# A nanobody against a Bacillales NUDIX domain-containing protein

Target, a NUDIX domain-containing protein from Bacillales: MNFPVSIKGIIIREDNVLLLKNERNEWELPGGRLEKGEAPQKCLIREIKEELNIDCTVKQLVDTWVYEVLPGKQVFIVIYYCECDDFSQLKISEEHVEYGWVSLSKLKQSQIPEGYLNSIFKVI

Starting nanobody (VHH), numbered sequentially: QVQLQESGGGLVQPGGSLRLSCAASGDVPRNYRMGWYRQSPGKQRELVATIHIADGAYHVYSVKGRFTISRENAKNAWYLQMNSLKPEDTGVYYCHARRIINDESWGQGTQVTVSS

Computed backbone of the complex, before any changes:
């Protein structure tokens, strides 16, 4: 049995976390599908650049979990903490997911899958 | 690294109260997780209470209802109000600040002794 693998990044700026809104109207961490032969950290750097036009440094591995997106559709999620020094060029891709700096104080009230929420709390 | 300094420890009789204070050497952004830990002789350091913008105040079961953590952003300080003290609360109390995982600072500790 094979799962798709997605590599996700936690990016904190002051008291906000950078999230993307998906087509199910849920917040998710930036990142995306691991490609054949690709190192997870390189995948994450590539995906964040593609989605948000920022350059990040991948730091520690934080968490993994299996996300059942729909009944019978599972994705293996790998989560890293990431640091970015410069957000001045931040721009969501044209093809695109909405993004937001979601306040840490409102995080538990946000529509975000529990696995992402748990991972963020391991960092903060 | 933020430097932390505790104060307010001392000797107190059972049933008494103490208020611990932690002051930071520089401005501590409100997104830091602030906490108090304690260590009794021969035991490992254990969590007592934390406070964070994302989940508010948390107190371990053994102190819930007796201890209260609070934060005063204007003074760059946080506190542990300790009421109804018991001999088992005796130990060195450390304040703790965490920006994110693996980026944290500790105070040097203040002695709390609950004894007649």

All structures and binding effects here are model predictions, and experiments might show otherwise.

## The binding loops and the target's C-terminal end

The N31R/D55W design's affinity was estimated to be lower than that of the starting nanobody. In CDR1, R31 formed a salt bridge with target D15 but gave up asparagine's hydrogen bond to the target E14 backbone. In CDR2, W55 reached beyond target F121 to L107, K108 and I124. The pose shifted and binder A54 lost target F121, so the bulky ring may have displaced its neighbours. Neither substitution was kept.

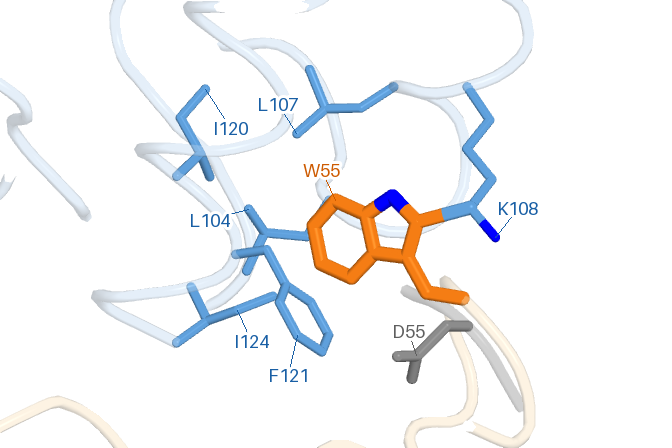
D55W near target L107, K108, F121 and I124, with the old side chain gray, the new one orange and target residues blue. The close-ups each come from a single predicted structure, whose polar contacts are dashed; the discussion ignores those that don't recur across predictions.

Predicted binding improved after I100V/I101L in CDR3. The smaller V100 still lay against target Y81 and V123. L101 lost a backbone hydrogen bond to target Q60, kept the one to V123, and extended its packing to Q60 and Y81. Binder R99 also gained a hydrogen bond to target Y81. The reshaped aliphatic pair probably fitted this patch more closely, and this became the best design so far.

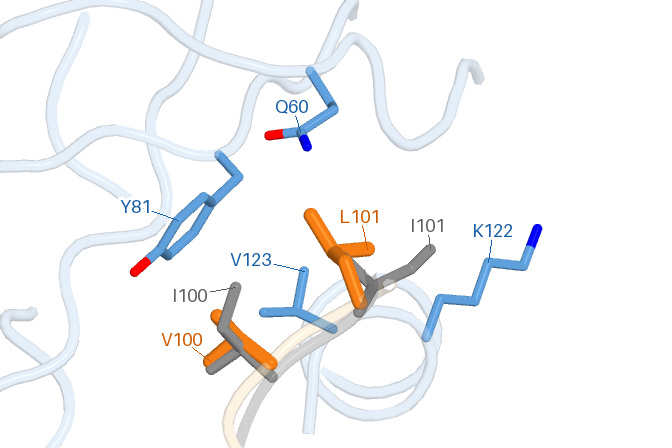
I100V/I101L beside target Q60, Y81, K122 and V123.

R98Y/L101F was expected to lower affinity sharply relative to that design. No reliable pose emerged, leaving the new contacts unknown. Binder R98 had donated a hydrogen bond to the target I124 backbone, and L101 had fitted against target Q60, Y81 and V123. A rigid aromatic ring may have been unsuitable at either site.

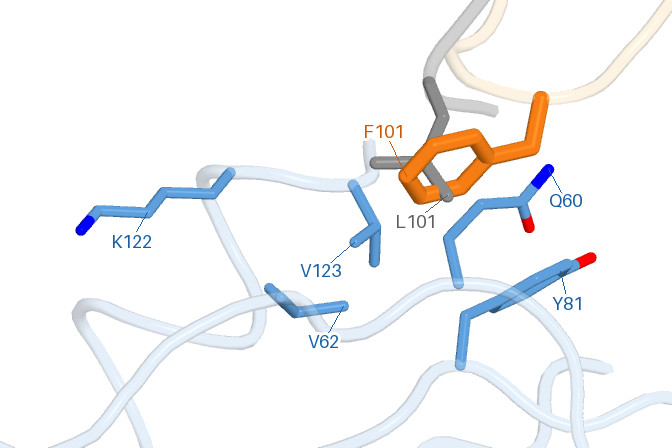
L101F with target Q60, V62, Y81 and V123.

## CDR1 and the target's acidic loop

N31Q/V100F hindered modelled binding. Binder Q31 touched target D15 but lost E14, while F100 left target Y81 and lay against I12, V123 and I124. Next door, binder R99 lost its hydrogen bond to target Y81 and its salt bridge with E83, suggesting that the larger ring had disturbed CDR3.

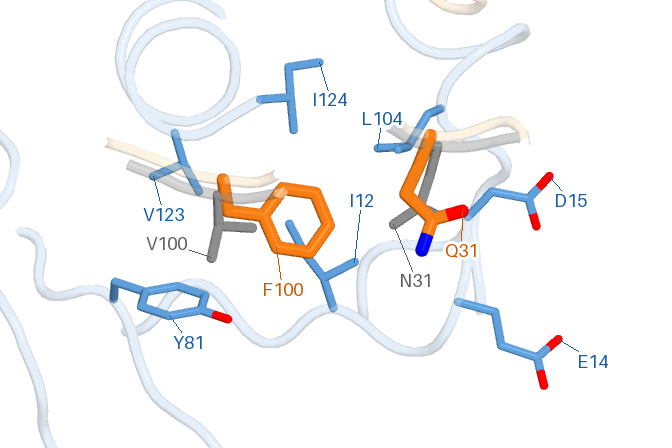
N31Q/V100F among target I12, E14, D15, Y81, V123 and I124.

Against the best design so far, N31L/L101I was predicted to leave the nanobody a poorer binder. L31 made no lasting contact, although binder Y32 took over hydrogen bonding to the target E14 backbone. Returning to isoleucine at 101 preserved the contacts with target V123 but gave up packing against Q60 and Y81. That loss, along with reduced CDR2 packing on target L104 and F121, may explain the decline.

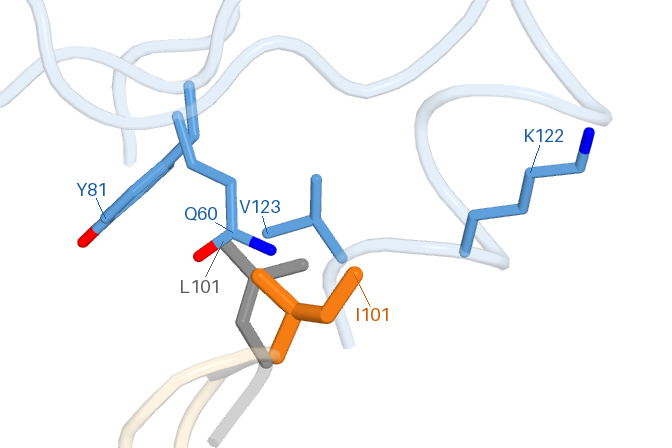
L101I next to target Q60, Y81, K122 and V123.

The R30I/N31L design's affinity was estimated to be far below that of the best design so far. Binder I30 touched target E14 but could not replace arginine's salt bridge with D15, and L31 again found no steady partner. Binder R33 and R99 lost hydrogen bonds, and a new salt bridge from binder D55 to target K108 did not compensate. The acidic loop seemed to favor a positive partner.

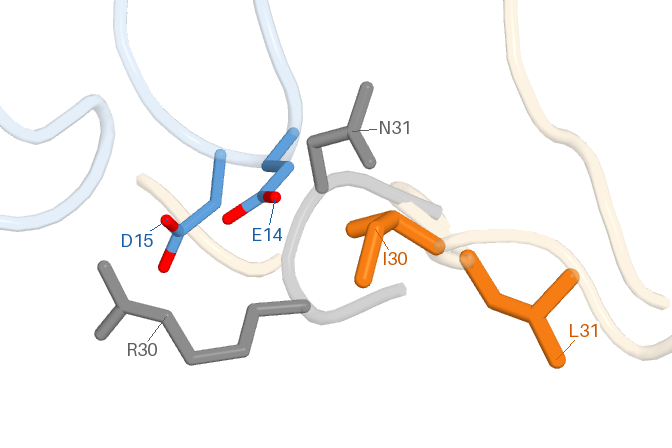
R30I/N31L near target E14 and D15, with the old binder laid onto the new pose.

## CDR2 and CDR3 along the hydrophobic surface

Computed binding deteriorated greatly after D55N/V100L. Binder N55 added contact with target K108, and L100 added target I12 and I124. However, binder I53 moved from target D15 and L104 to S105, and binder R99 lost its hydrogen bond to target Y81. The added packing apparently came at the expense of more useful interactions.

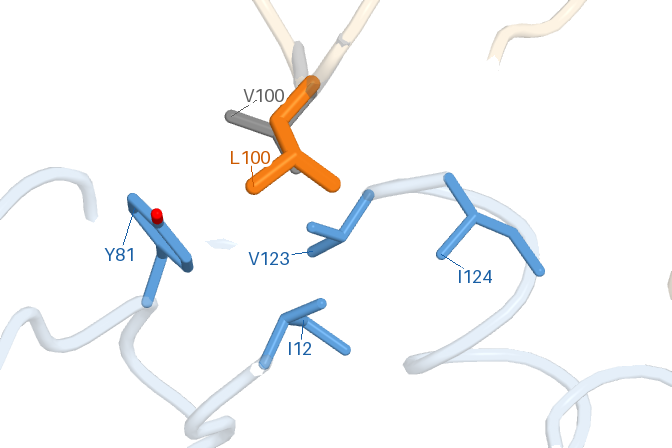
V100L among target I12, Y81, V123 and I124.

I53L/L101D was expected to reduce affinity severely, and the nanobody could not be placed with confidence. Binder I53 had rested on target D15 and L104, and binder L101 on target Q60, Y81 and V123. Burying an aspartate on that largely nonpolar CDR3 site would probably be costly, though the altered branching at 53 could also have contributed.

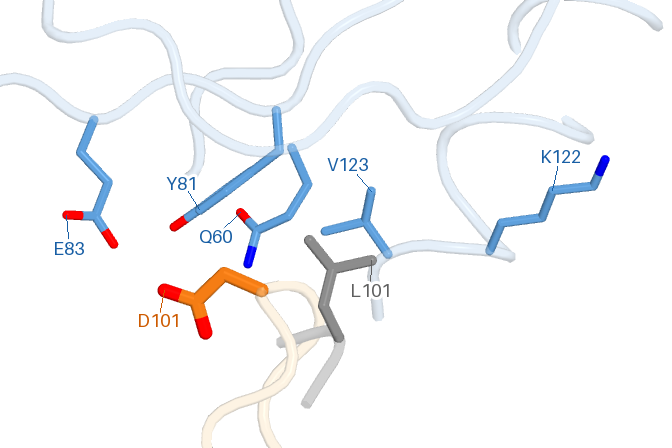
L101D near target Q60, Y81, E83 and V123, with the variant laid onto the earlier design's pose.

R30H/D55E strongly hindered predicted binding. Binder H30, shorter than arginine and usually neutral, made a hydrogen bond to target D15 in place of the salt bridge. E55 kept target F121 and reached K108, while binder I53 again slid from target D15 and L104 to S105. Either the lost charge pair or the CDR2 movement could have been responsible.

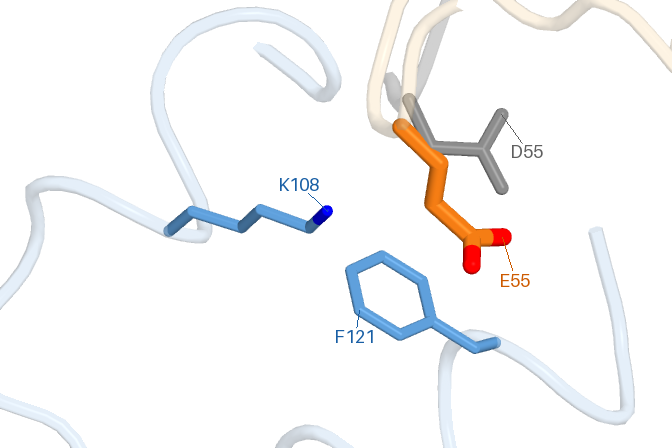
D55E beside target K108 and F121.

D55Y/V100A was predicted to make a weaker binder than the best design so far. The nanobody adopted a different pose, with Y55 leaving target F121 for V62 and K122 and hydrogen bonding to the V62 backbone. A100 no longer held target Y81 or V123, perhaps because a methyl group was too small to fill valine's place.

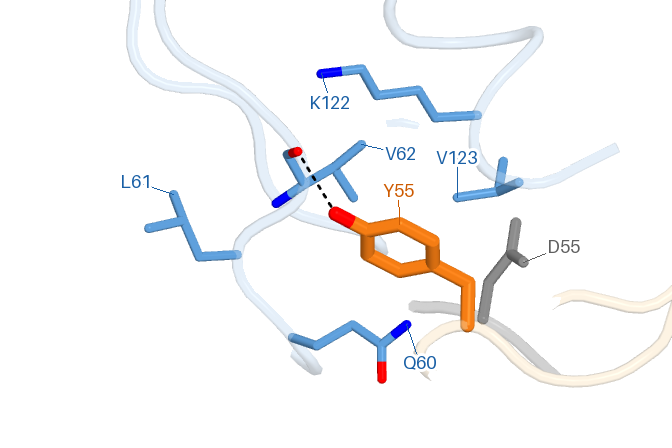
D55Y near target V62 and K122, with the old binder laid onto the new pose.

## The target backbone at E14 and I124

Estimated affinity for R33D/R98W was much lower than for the best design so far, still I100V/I101L. Both binder arginines had hydrogen bonded to the backbone of target I124, and without them no dependable pose was found. Exposed backbone oxygens just past a helix end generally suit positive donors, so aspartate may have been repelled and tryptophan a poor substitute.

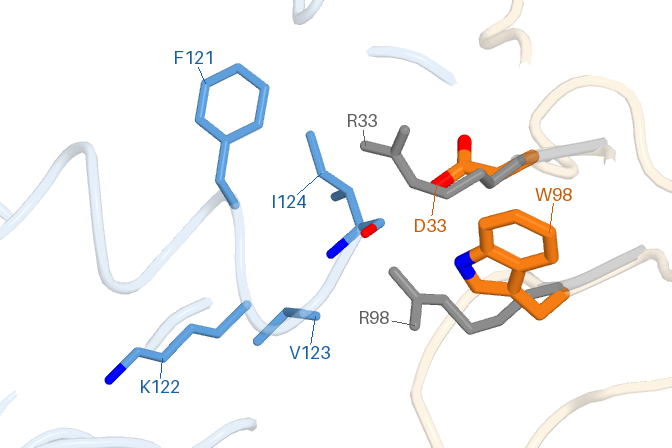
R33D/R98W near target F121, K122, V123 and I124, with the variant laid onto the earlier design's pose.

Modelled binding fell steeply after N31D/A54V, and the pose was too uncertain to assign contacts. Binder N31 had sat against target E14 and D15, where another negative charge would plausibly be repelled. A54 had touched target L104 and F121, but the effect of valine there could not be separated.

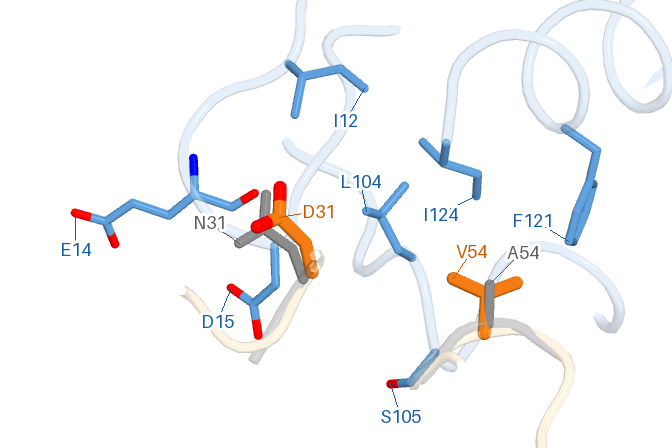
N31D/A54V near target E14, D15, L104 and F121, with the variant laid onto the earlier design's pose.

N31A/R98F was expected to cause a large drop in affinity. No trustworthy complex was obtained. Neither new side chain could donate the hydrogen bonds that binder N31 and R98 had made to the target backbone at E14 and I124, respectively. Every aromatic replacement of R98 had now given this result, which pointed to the arginine, although it was never changed alone.

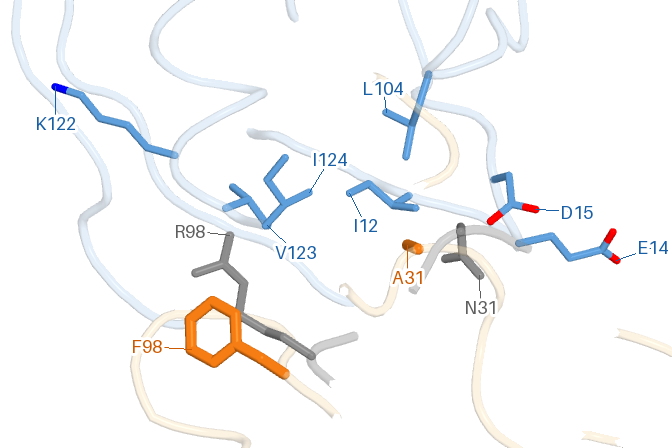
N31A/R98F with target E14, D15, V123 and I124.

## The patches around target L104 and Y81

H52I/I53E in CDR2 greatly hindered computed binding. I52 maintained histidine's contact with target I124, but E53 lost hold of target D15 and L104. Binder R30 also lost its salt bridge, and binder A54 came away from target L104. Glutamate was probably a poor match for a site between an acid and a leucine.

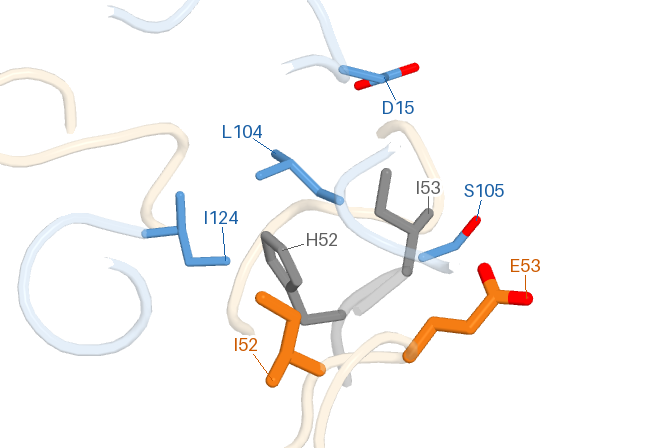
H52I/I53E beside target D15, L104, S105 and I124.

Against the best design so far, R99Y/L101Q was predicted to leave a far poorer binder, with no well-defined pose. Tyrosine could not reproduce the salt bridge from binder R99 to target E83, and glutamine put a polar amide where leucine had met target Y81 and V123. Either change might have loosened CDR3.

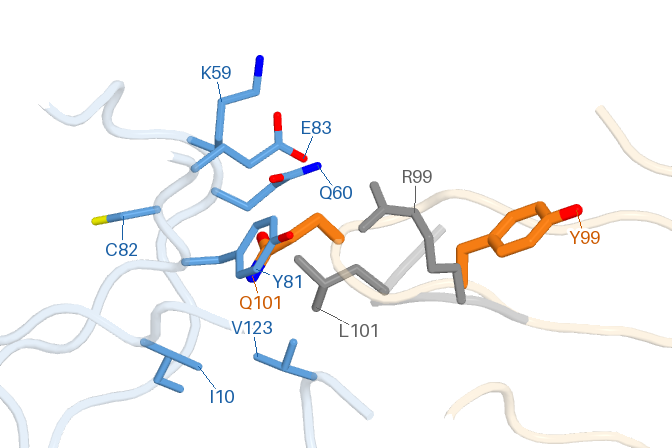
R99Y/L101Q near target Q60, Y81, E83 and V123, with the variant laid onto the earlier design's pose.

The N31Y/A54I design's affinity was estimated to be higher than that of the best design so far, and both substitutions were kept. Binder I54 retained target L104 and F121 and also reached K108 and I124. Y31 made no persistent contact, but binder R30 gained packing against target E14 and D15, and binder Y32 against target I12. Binder R33 lost its hydrogen bond to target I124. Fuller coverage of the hydrophobic patch was a plausible cause of the gain, though Y31 may have helped by repositioning CDR1.

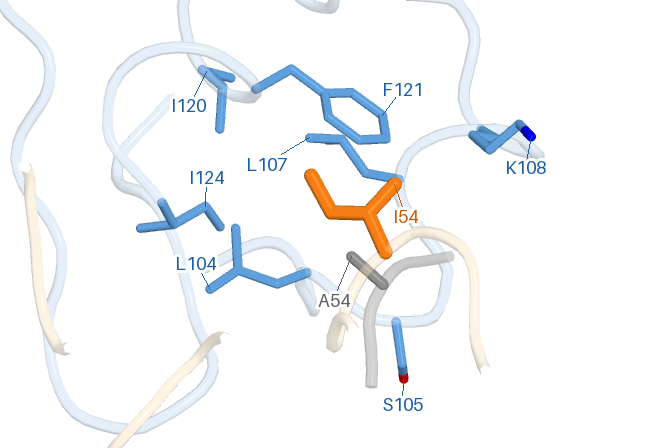
A54I among target L104, K108, F121 and I124.

## The interface as a whole

The best design overall carried N31Y/A54I/I100V/I101L. It was predicted to bind far better than the starting nanobody, with a confidently modelled interface.

Final sequence: QVQLQESGGGLVQPGGSLRLSCAASGDVPRYYRMGWYRQSPGKQRELVATIHIIDGAYHVYSVKGRFTISRENAKNAWYLQMNSLKPEDTGVYYCHARRVLNDESWGQGTQVTVSS

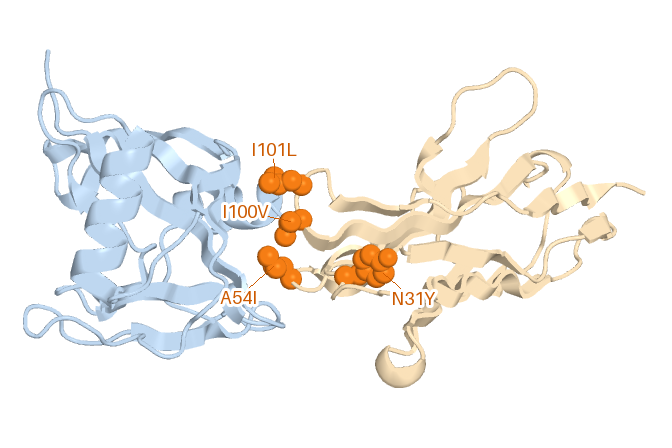
The final complex, with the target pale blue, the binder pale orange and the N31Y/A54I/I100V/I101L side chains as orange spheres.

Because substitutions came in pairs, preferences at single positions remain inferences. The predictions favored aliphatic side chains on the target's nonpolar patches. In CDR2, I53 and I54 covered target L104, with I54 and H52 also meeting target F121 and I124. In CDR3, V100 and L101 covered target Y81 and V123, and L101 paired backbone to backbone with V123.

Around these patches, the predictions favored binder arginines: R30 for target D15, R99 for target E83, and R98 for the target I124 backbone. Binder position 31 needed no direct contact in the final design, where Y32 hydrogen bonded to the target E14 backbone. Binder D55 was best left alone, since every design that replaced it fared worse.

The predictions disfavored designs that removed those arginines, put acids at binder positions 31, 33, 53 or 101, made 101 aromatic or polar, or made 100 larger or smaller than valine. Extra contacts appeared to help only when the salt bridges and the packing on target L104 and Y81 stayed in place.